The target was peptide methionine sulfoxide reductase MsrB.

Target sequence: MSKKNLDHLSEEQRYVTQEKGTEAPFTGELLHNKESGTYQCVCCGADLFSSDTKFDSGTGWPSFYDVMSSTAVKVEVDHSHGMVRQEVLCGSCNAHLGHVFNDGPDPTGLRYCINSLSLEFEKD

Starting minibinder sequence: PYLNFGRLDVERAFRKARPGYRRKFIITVYRMAEDRAQQIRFLRGVLASGLASPDNRALARRLLQ

Modelled complex:
Amino acid sequence: MSKKNLDHLSEEQRYVTQEKGTEAPFTGELLHNKESGTYQCVCCGADLFSSDTKFDSGTGWPSFYDVMSSTAVKVEVDHSHGMVRQEVLCGSCNAHLGHVFNDGPDPTGLRYCINSLSLEFEKD
Amino acid sequence: PYLNFGRLDVERAFRKARPGYRRKFIITVYRMAEDRAQQIRFLRGVLASGLASPDNRALARRLLQ
């Protein structure tokens, strides 16, 4: 699958989404966002997460306990840096979004830990 | 990659972090470091920042010891 034109992205957004970078904790523009709406892939605009599933994890990155739809993201095993983690990718364009963990709240028990730089927010 | 300390611009990151979260930012980045050299480079960056509060500076100095 070829990558989309990414000319609209900043260098930091490209680093995160294309080179699997992690934004510095507590620096994300969407970290503290409490508005109702939809979090979309910054690369392709696909709907990824609803504000209804966003929660405060205290980790320094936006956290969601569920996805917008069953096809919104892909999850792949990540063996980098001597760890086994589950990488979260945009289901449409494969942009790197972050990781998912099993230490999340009800109802899913999941914590999608997502870089703010990988997201755009569409307010309701 | 995990947090890339070679690309980390401490002053810029400090500016983006809300003032009330700068202590948590310092602690979190410090814990993410893979070795002491990364810790020292980061903590010196905190001390060099004009945005670091006296409490932020005291924390950084303590962690450098």

All structures and binding outcomes described here were predicted by computation, and none was measured.

Once P to Q at position 1 was made, the predicted interaction with the target was strengthened. Binder P1, at the tip of the N-terminal loop, had only grazed target T22, whereas Q1 lay against target W61 and C113. The longer, more flexible glutamine probably reached a surface that the proline ring could not. This variant became the baseline, the best design so far and the one on which the next swap was made.

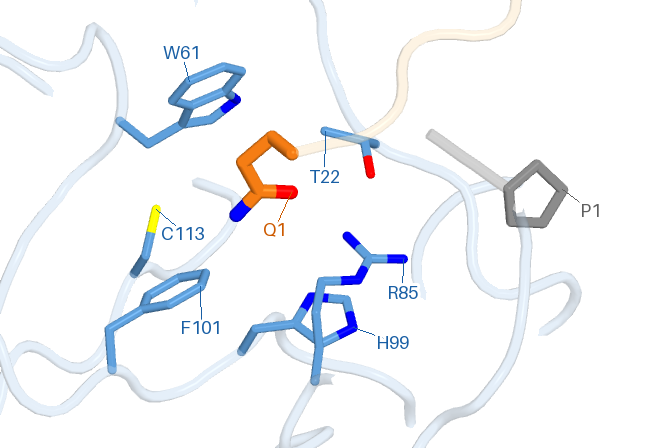
P to Q at position 1 near target T22, W61 and C113, with the old side chain in gray, the new one in orange and target residues in blue. In every panel, a dashed line is a polar contact in that particular model; the text counts only contacts that most of the models share.

Incorporating L to Y at position 3 reduced the predicted affinity. Binder L3 had rested on target A24, and the larger Y3 spread across target T22, E23 and A24. Binder Q1, however, lost its contact with target C113. The aromatic ring may have shifted the N-terminal loop, gaining surface for itself at a neighbor's expense. The baseline kept L3.

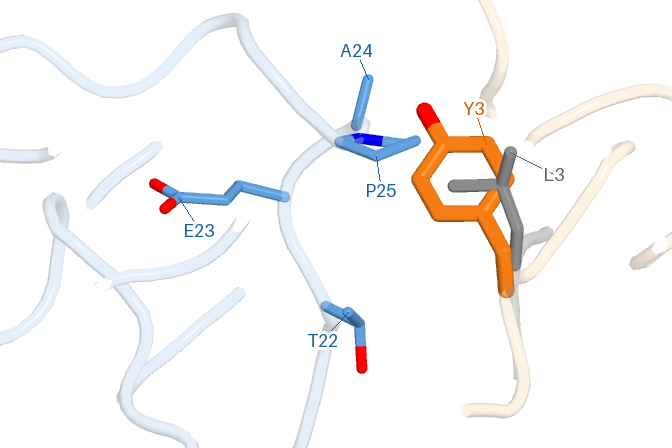
L to Y at position 3, beside target T22, E23, A24 and P25.

In silico, the affinity of the variant with K to A at position 24 improved over the baseline. Both side chains, in the binder's second helix, touched target F26, and elsewhere binder R7 gained a salt bridge to target E11. A methyl group was apparently enough beside the aromatic ring. Alanine also favors helices and brings no charge to a nonpolar contact, either of which may have helped. A24 joined Q1 in the baseline.

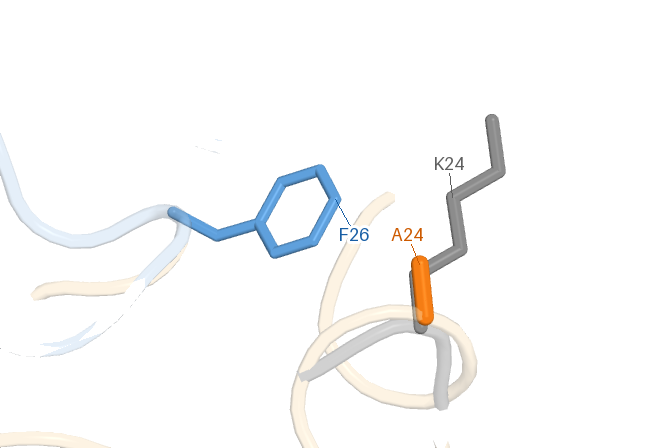
K to A at position 24, next to target F26.

The binder bearing M to I at position 32 was predicted to stick to the target far worse than the baseline. From the second helix, M32 had lain against target P25 and W61, but I32 only brushed W61. Binder T28 picked up a contact with W61, while binder Q1 lost a hydrogen bond to target T22 and binder L3 came away from target A24. Isoleucine is also hydrophobic, so the likely problem was its shorter, branched shape. M32 stayed.

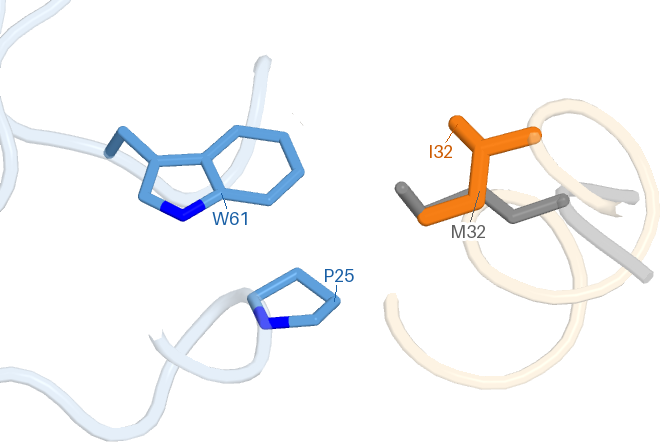
M to I at position 32, with target P25 and W61.

With F to W at position 25, modelled binding fell far short of the baseline. Binder F25, in the second helix, had sat against target F26, and the tryptophan variant could not be placed reliably on the target. That left no new contacts to interpret, although a plausible inference was that the double ring needed more room than the site offered. F25 was retained.

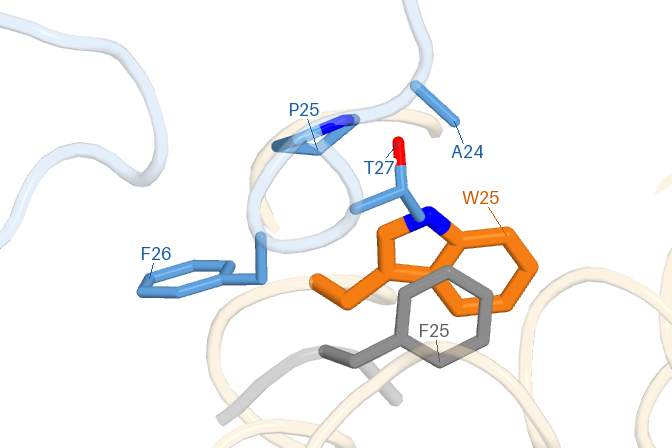
F to W at position 25, alongside target A24, P25, F26 and T27.

Once Y to R at position 2 and R to G at position 12 were made together, the predicted interaction was severely undermined. Binder R2 still touched target H81 but lacked the backbone hydrogen bond that Y2 had made to target T22. In the first helix, G12 made no lasting contact where R12 had formed a salt bridge with target E12. Binder Q1 also left target W61 and C113, and binder R7 lost its bridge to target E11, though binder T28 gained contact with W61. A displaced N-terminal loop or a helix loosened by glycine could each have contributed, and the blame could not be divided. Neither swap was kept.

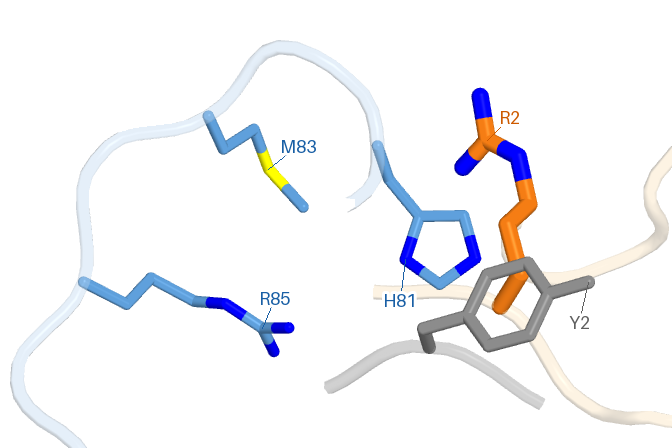
Y to R at position 2, near target H81, M83 and R85.

Introducing A to E at position 17 sharply reduced the computed affinity. Binder A17, in the loop between the helices, had nestled against target F26, and the variant yielded no trustworthy arrangement of the complex. Glutamate probably brought too much length and a poorly solvated charge up against that nonpolar ring. The baseline was unchanged.

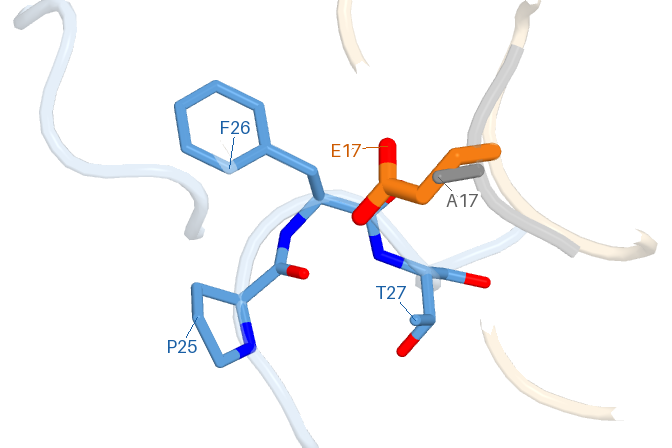
A to E at position 17, with target P25, F26 and T27.

In silico, the affinity of the variant with A to Y at position 17 declined steeply relative to the baseline. Alanine's contact with target F26 again gave way to an uncertain placement of the binder. Aromatic rings often pair well, but this result suggested that the loop had too little space for one, and that an uncharged side chain could also be a poor fit. The swap was dropped.

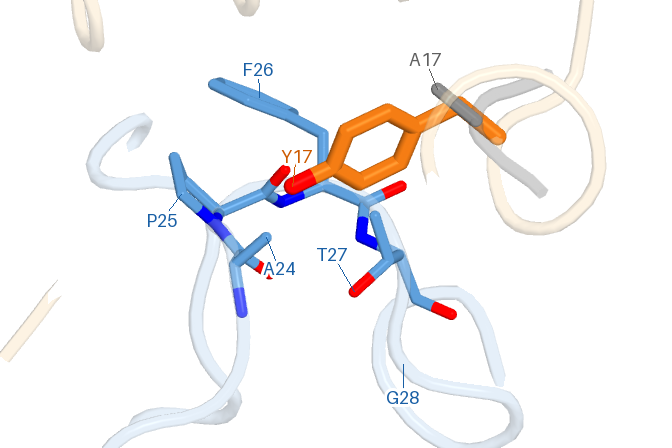
A to Y at position 17, beside the target stretch from A24 to G28.

The binder bearing T to W at position 28 was expected to hold the target far less well than the baseline. T28, in the second helix, had touched target P25, and W28 kept that contact while adding target W61. The contacts therefore did not explain the loss. The bulky ring may have strained the fit of the helix, and the baseline kept T28.

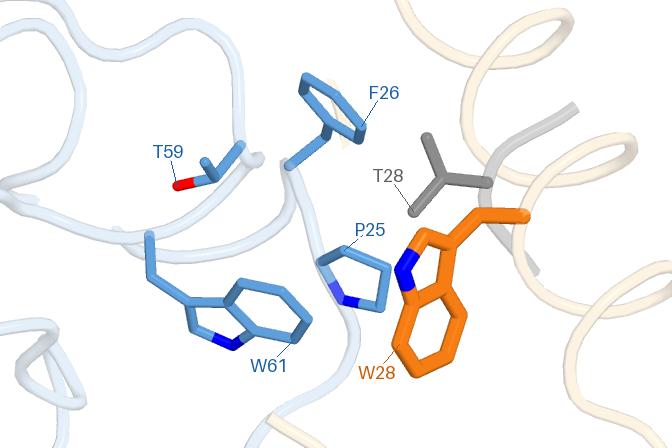
T to W at position 28, among target P25, F26, T59 and W61.

In predicted binding, the variant with R to W at position 18 underperformed the baseline by a wide margin. Binder R18, in the loop between the helices, had leaned on target H32, but with tryptophan there no dependable binding geometry emerged. A flexible arginine can lie along a histidine with its charged tip in water, which a rigid indole presumably could not imitate. R18 remained.

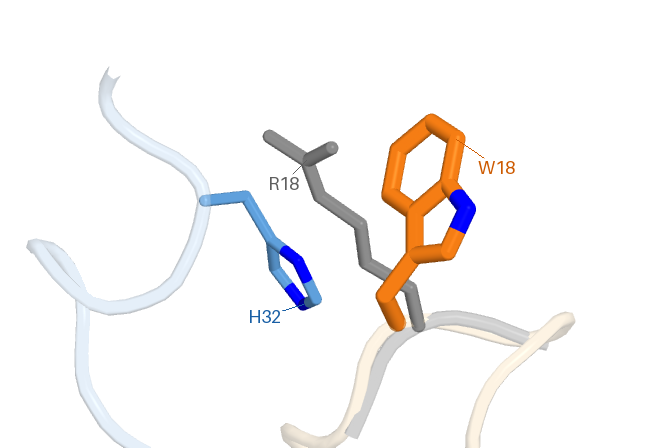
R to W at position 18, next to target H32.

Once K to R at position 16 was made, the modelled interaction was preserved at about the baseline level. Both side chains reached target T27 from the first helix. R16 added a salt bridge to target E12, while binder R7 lost its bridge to target E11, so one charge pair may simply have offset the other. The baseline kept K16.

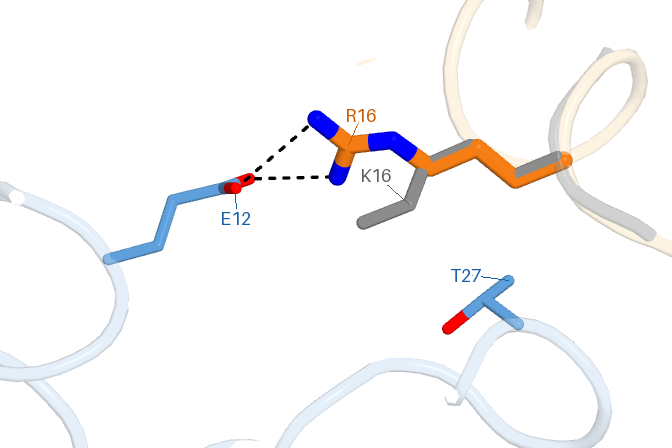
K to R at position 16, with target E12 and T27.

Incorporating E to R at position 11 together with A to V at position 17 boosted the predicted affinity. Binder position 11, in the first helix, had no persistent target contact with either side chain, and V17 sat against target F26 as A17 had. Valine may have filled that space more snugly while staying compact and nonpolar, unlike glutamate or tyrosine. The charge reversal could also have helped at a distance, since the target presented acidic E11 and E12. Neither swap was tested alone, so neither could take the credit, and both entered the baseline.

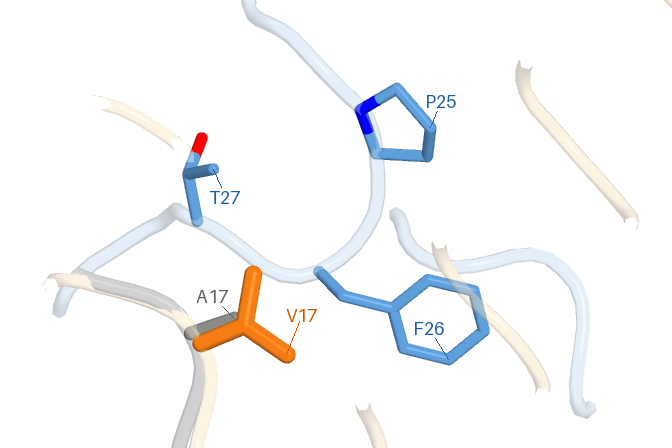
A to V at position 17, near target P25, F26 and T27.

In silico, the affinity of the variant with R to P at position 18 and G to E at position 20 declined relative to the new baseline. Binder R18 had rested on target H32, whereas P18 only skimmed target F26 and H32. Position 20, in the second helix, made no stable target contact before or after, and binder V17 gained one with target T27. Weaker packing at H32 was a plausible cause, but both swaps also restricted the backbone, and their effects could not be separated. Both were discarded.

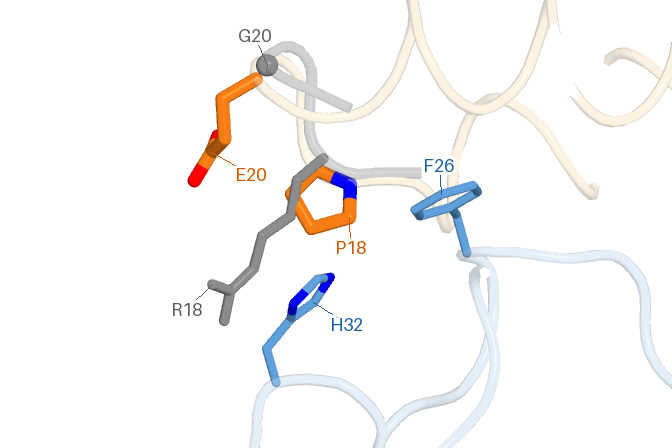
R to P at position 18 and G to E at position 20, with target F26 and H32.

The binder bearing V to M at position 17 was predicted to stick to the target worse than the baseline. M17 still met target F26, but binder F25 lost its own contact with that ring, and binder M32 parted from target P25. The longer side chain may have wedged the second helix away from the target loop, which would mean that size mattered here as well as hydrophobicity. V17 stayed.

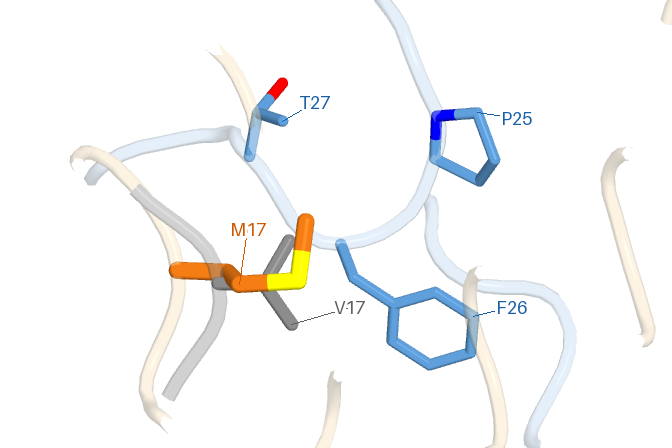
V to M at position 17, beside target P25, F26 and T27.

With V to Y at position 17, computed binding greatly underperformed the baseline. Valine had fitted against target F26, whereas the tyrosine variant had no well-defined position on the target. This echoed the earlier tyrosine swap and supported the inference that the site had room for only a small side chain. The baseline again kept V17.

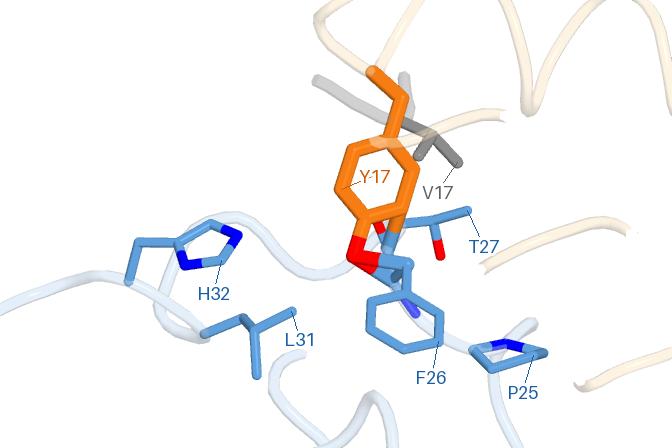
V to Y at position 17, among target P25, F26, T27, L31 and H32.

Once Y to F at position 21 and F to S at position 25 were made, the predicted interaction was greatly weakened. In the second helix, binder Y21 had covered target F26 and H32, and binder F25 had covered target P25 and F26. The variant's placement was too uncertain to assign contacts. Losing a whole ring at position 25 was chemically more drastic than losing a hydroxyl at position 21, but the pair did not reveal which mattered. Neither swap was carried forward.

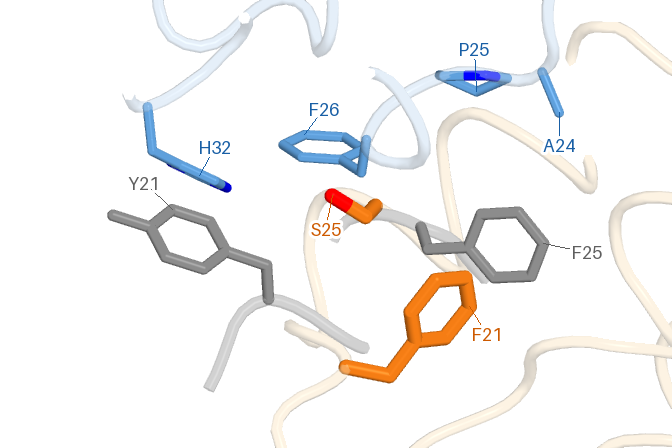
Y to F at position 21 and F to S at position 25, near target A24, P25, F26 and H32.

Incorporating K to R at position 16, now on the baseline containing R11 and V17, left the predicted affinity essentially unaltered. As before, R16 kept lysine's contact with target T27 and added a salt bridge to target E12. No other contact was lost this time, which suggested that the bridge itself was worth little, perhaps because water competed for both charges. K16 was retained.

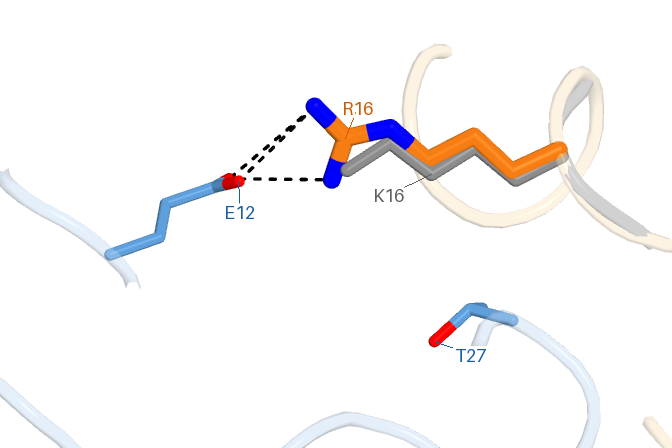
K to R at position 16, beside target E12 and T27.

The best design overall carried P to Q at position 1, E to R at position 11, A to V at position 17 and K to A at position 24. It was predicted to bind far better than the start, and its interface was modelled with confidence.

Final sequence: QYLNFGRLDVRRAFRKVRPGYRRAFIITVYRMAEDRAQQIRFLRGVLASGLASPDNRALARRLLQ

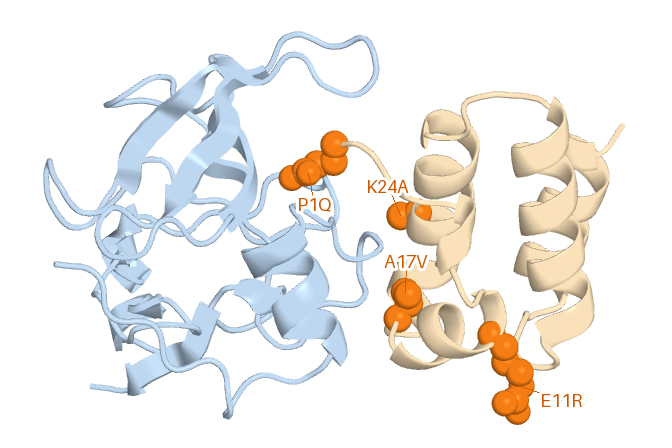
The whole final complex, with the target in pale blue, the binder in pale orange and the side chains that differ from the start as orange spheres.

Taken together, the predictions favored a binder that fitted closely around target P25 and F26 and extended to target W61 and H32. The second helix supplied much of that surface: aromatic Y21 and F25, small A24, modestly sized T28 and V29, and long, unbranched M32. In the loop before it, they favored a small nonpolar residue at position 17, valine in the best design, and a flexible arginine at position 18. At the binder's N-terminus, the preferred arrangement had Q1 reaching target W61 and C113, Y2 meeting target H81 and hydrogen bonding through its backbone to target T22, and L3 lying on target A24. Binder R7 paired with target E12 and touched Y15 in the final model, while lysine and arginine served about equally at position 16.

The predictions disfavored tryptophan at binder positions 18, 25 and 28, tyrosine at position 3, long, acidic or aromatic side chains at position 17, and branched isoleucine at position 32. They also went against the paired swaps that removed Y2 with R12, R18 with G20, or Y21 with F25. Side chains sized to their sites generally fared better than larger ones that touched more of the target.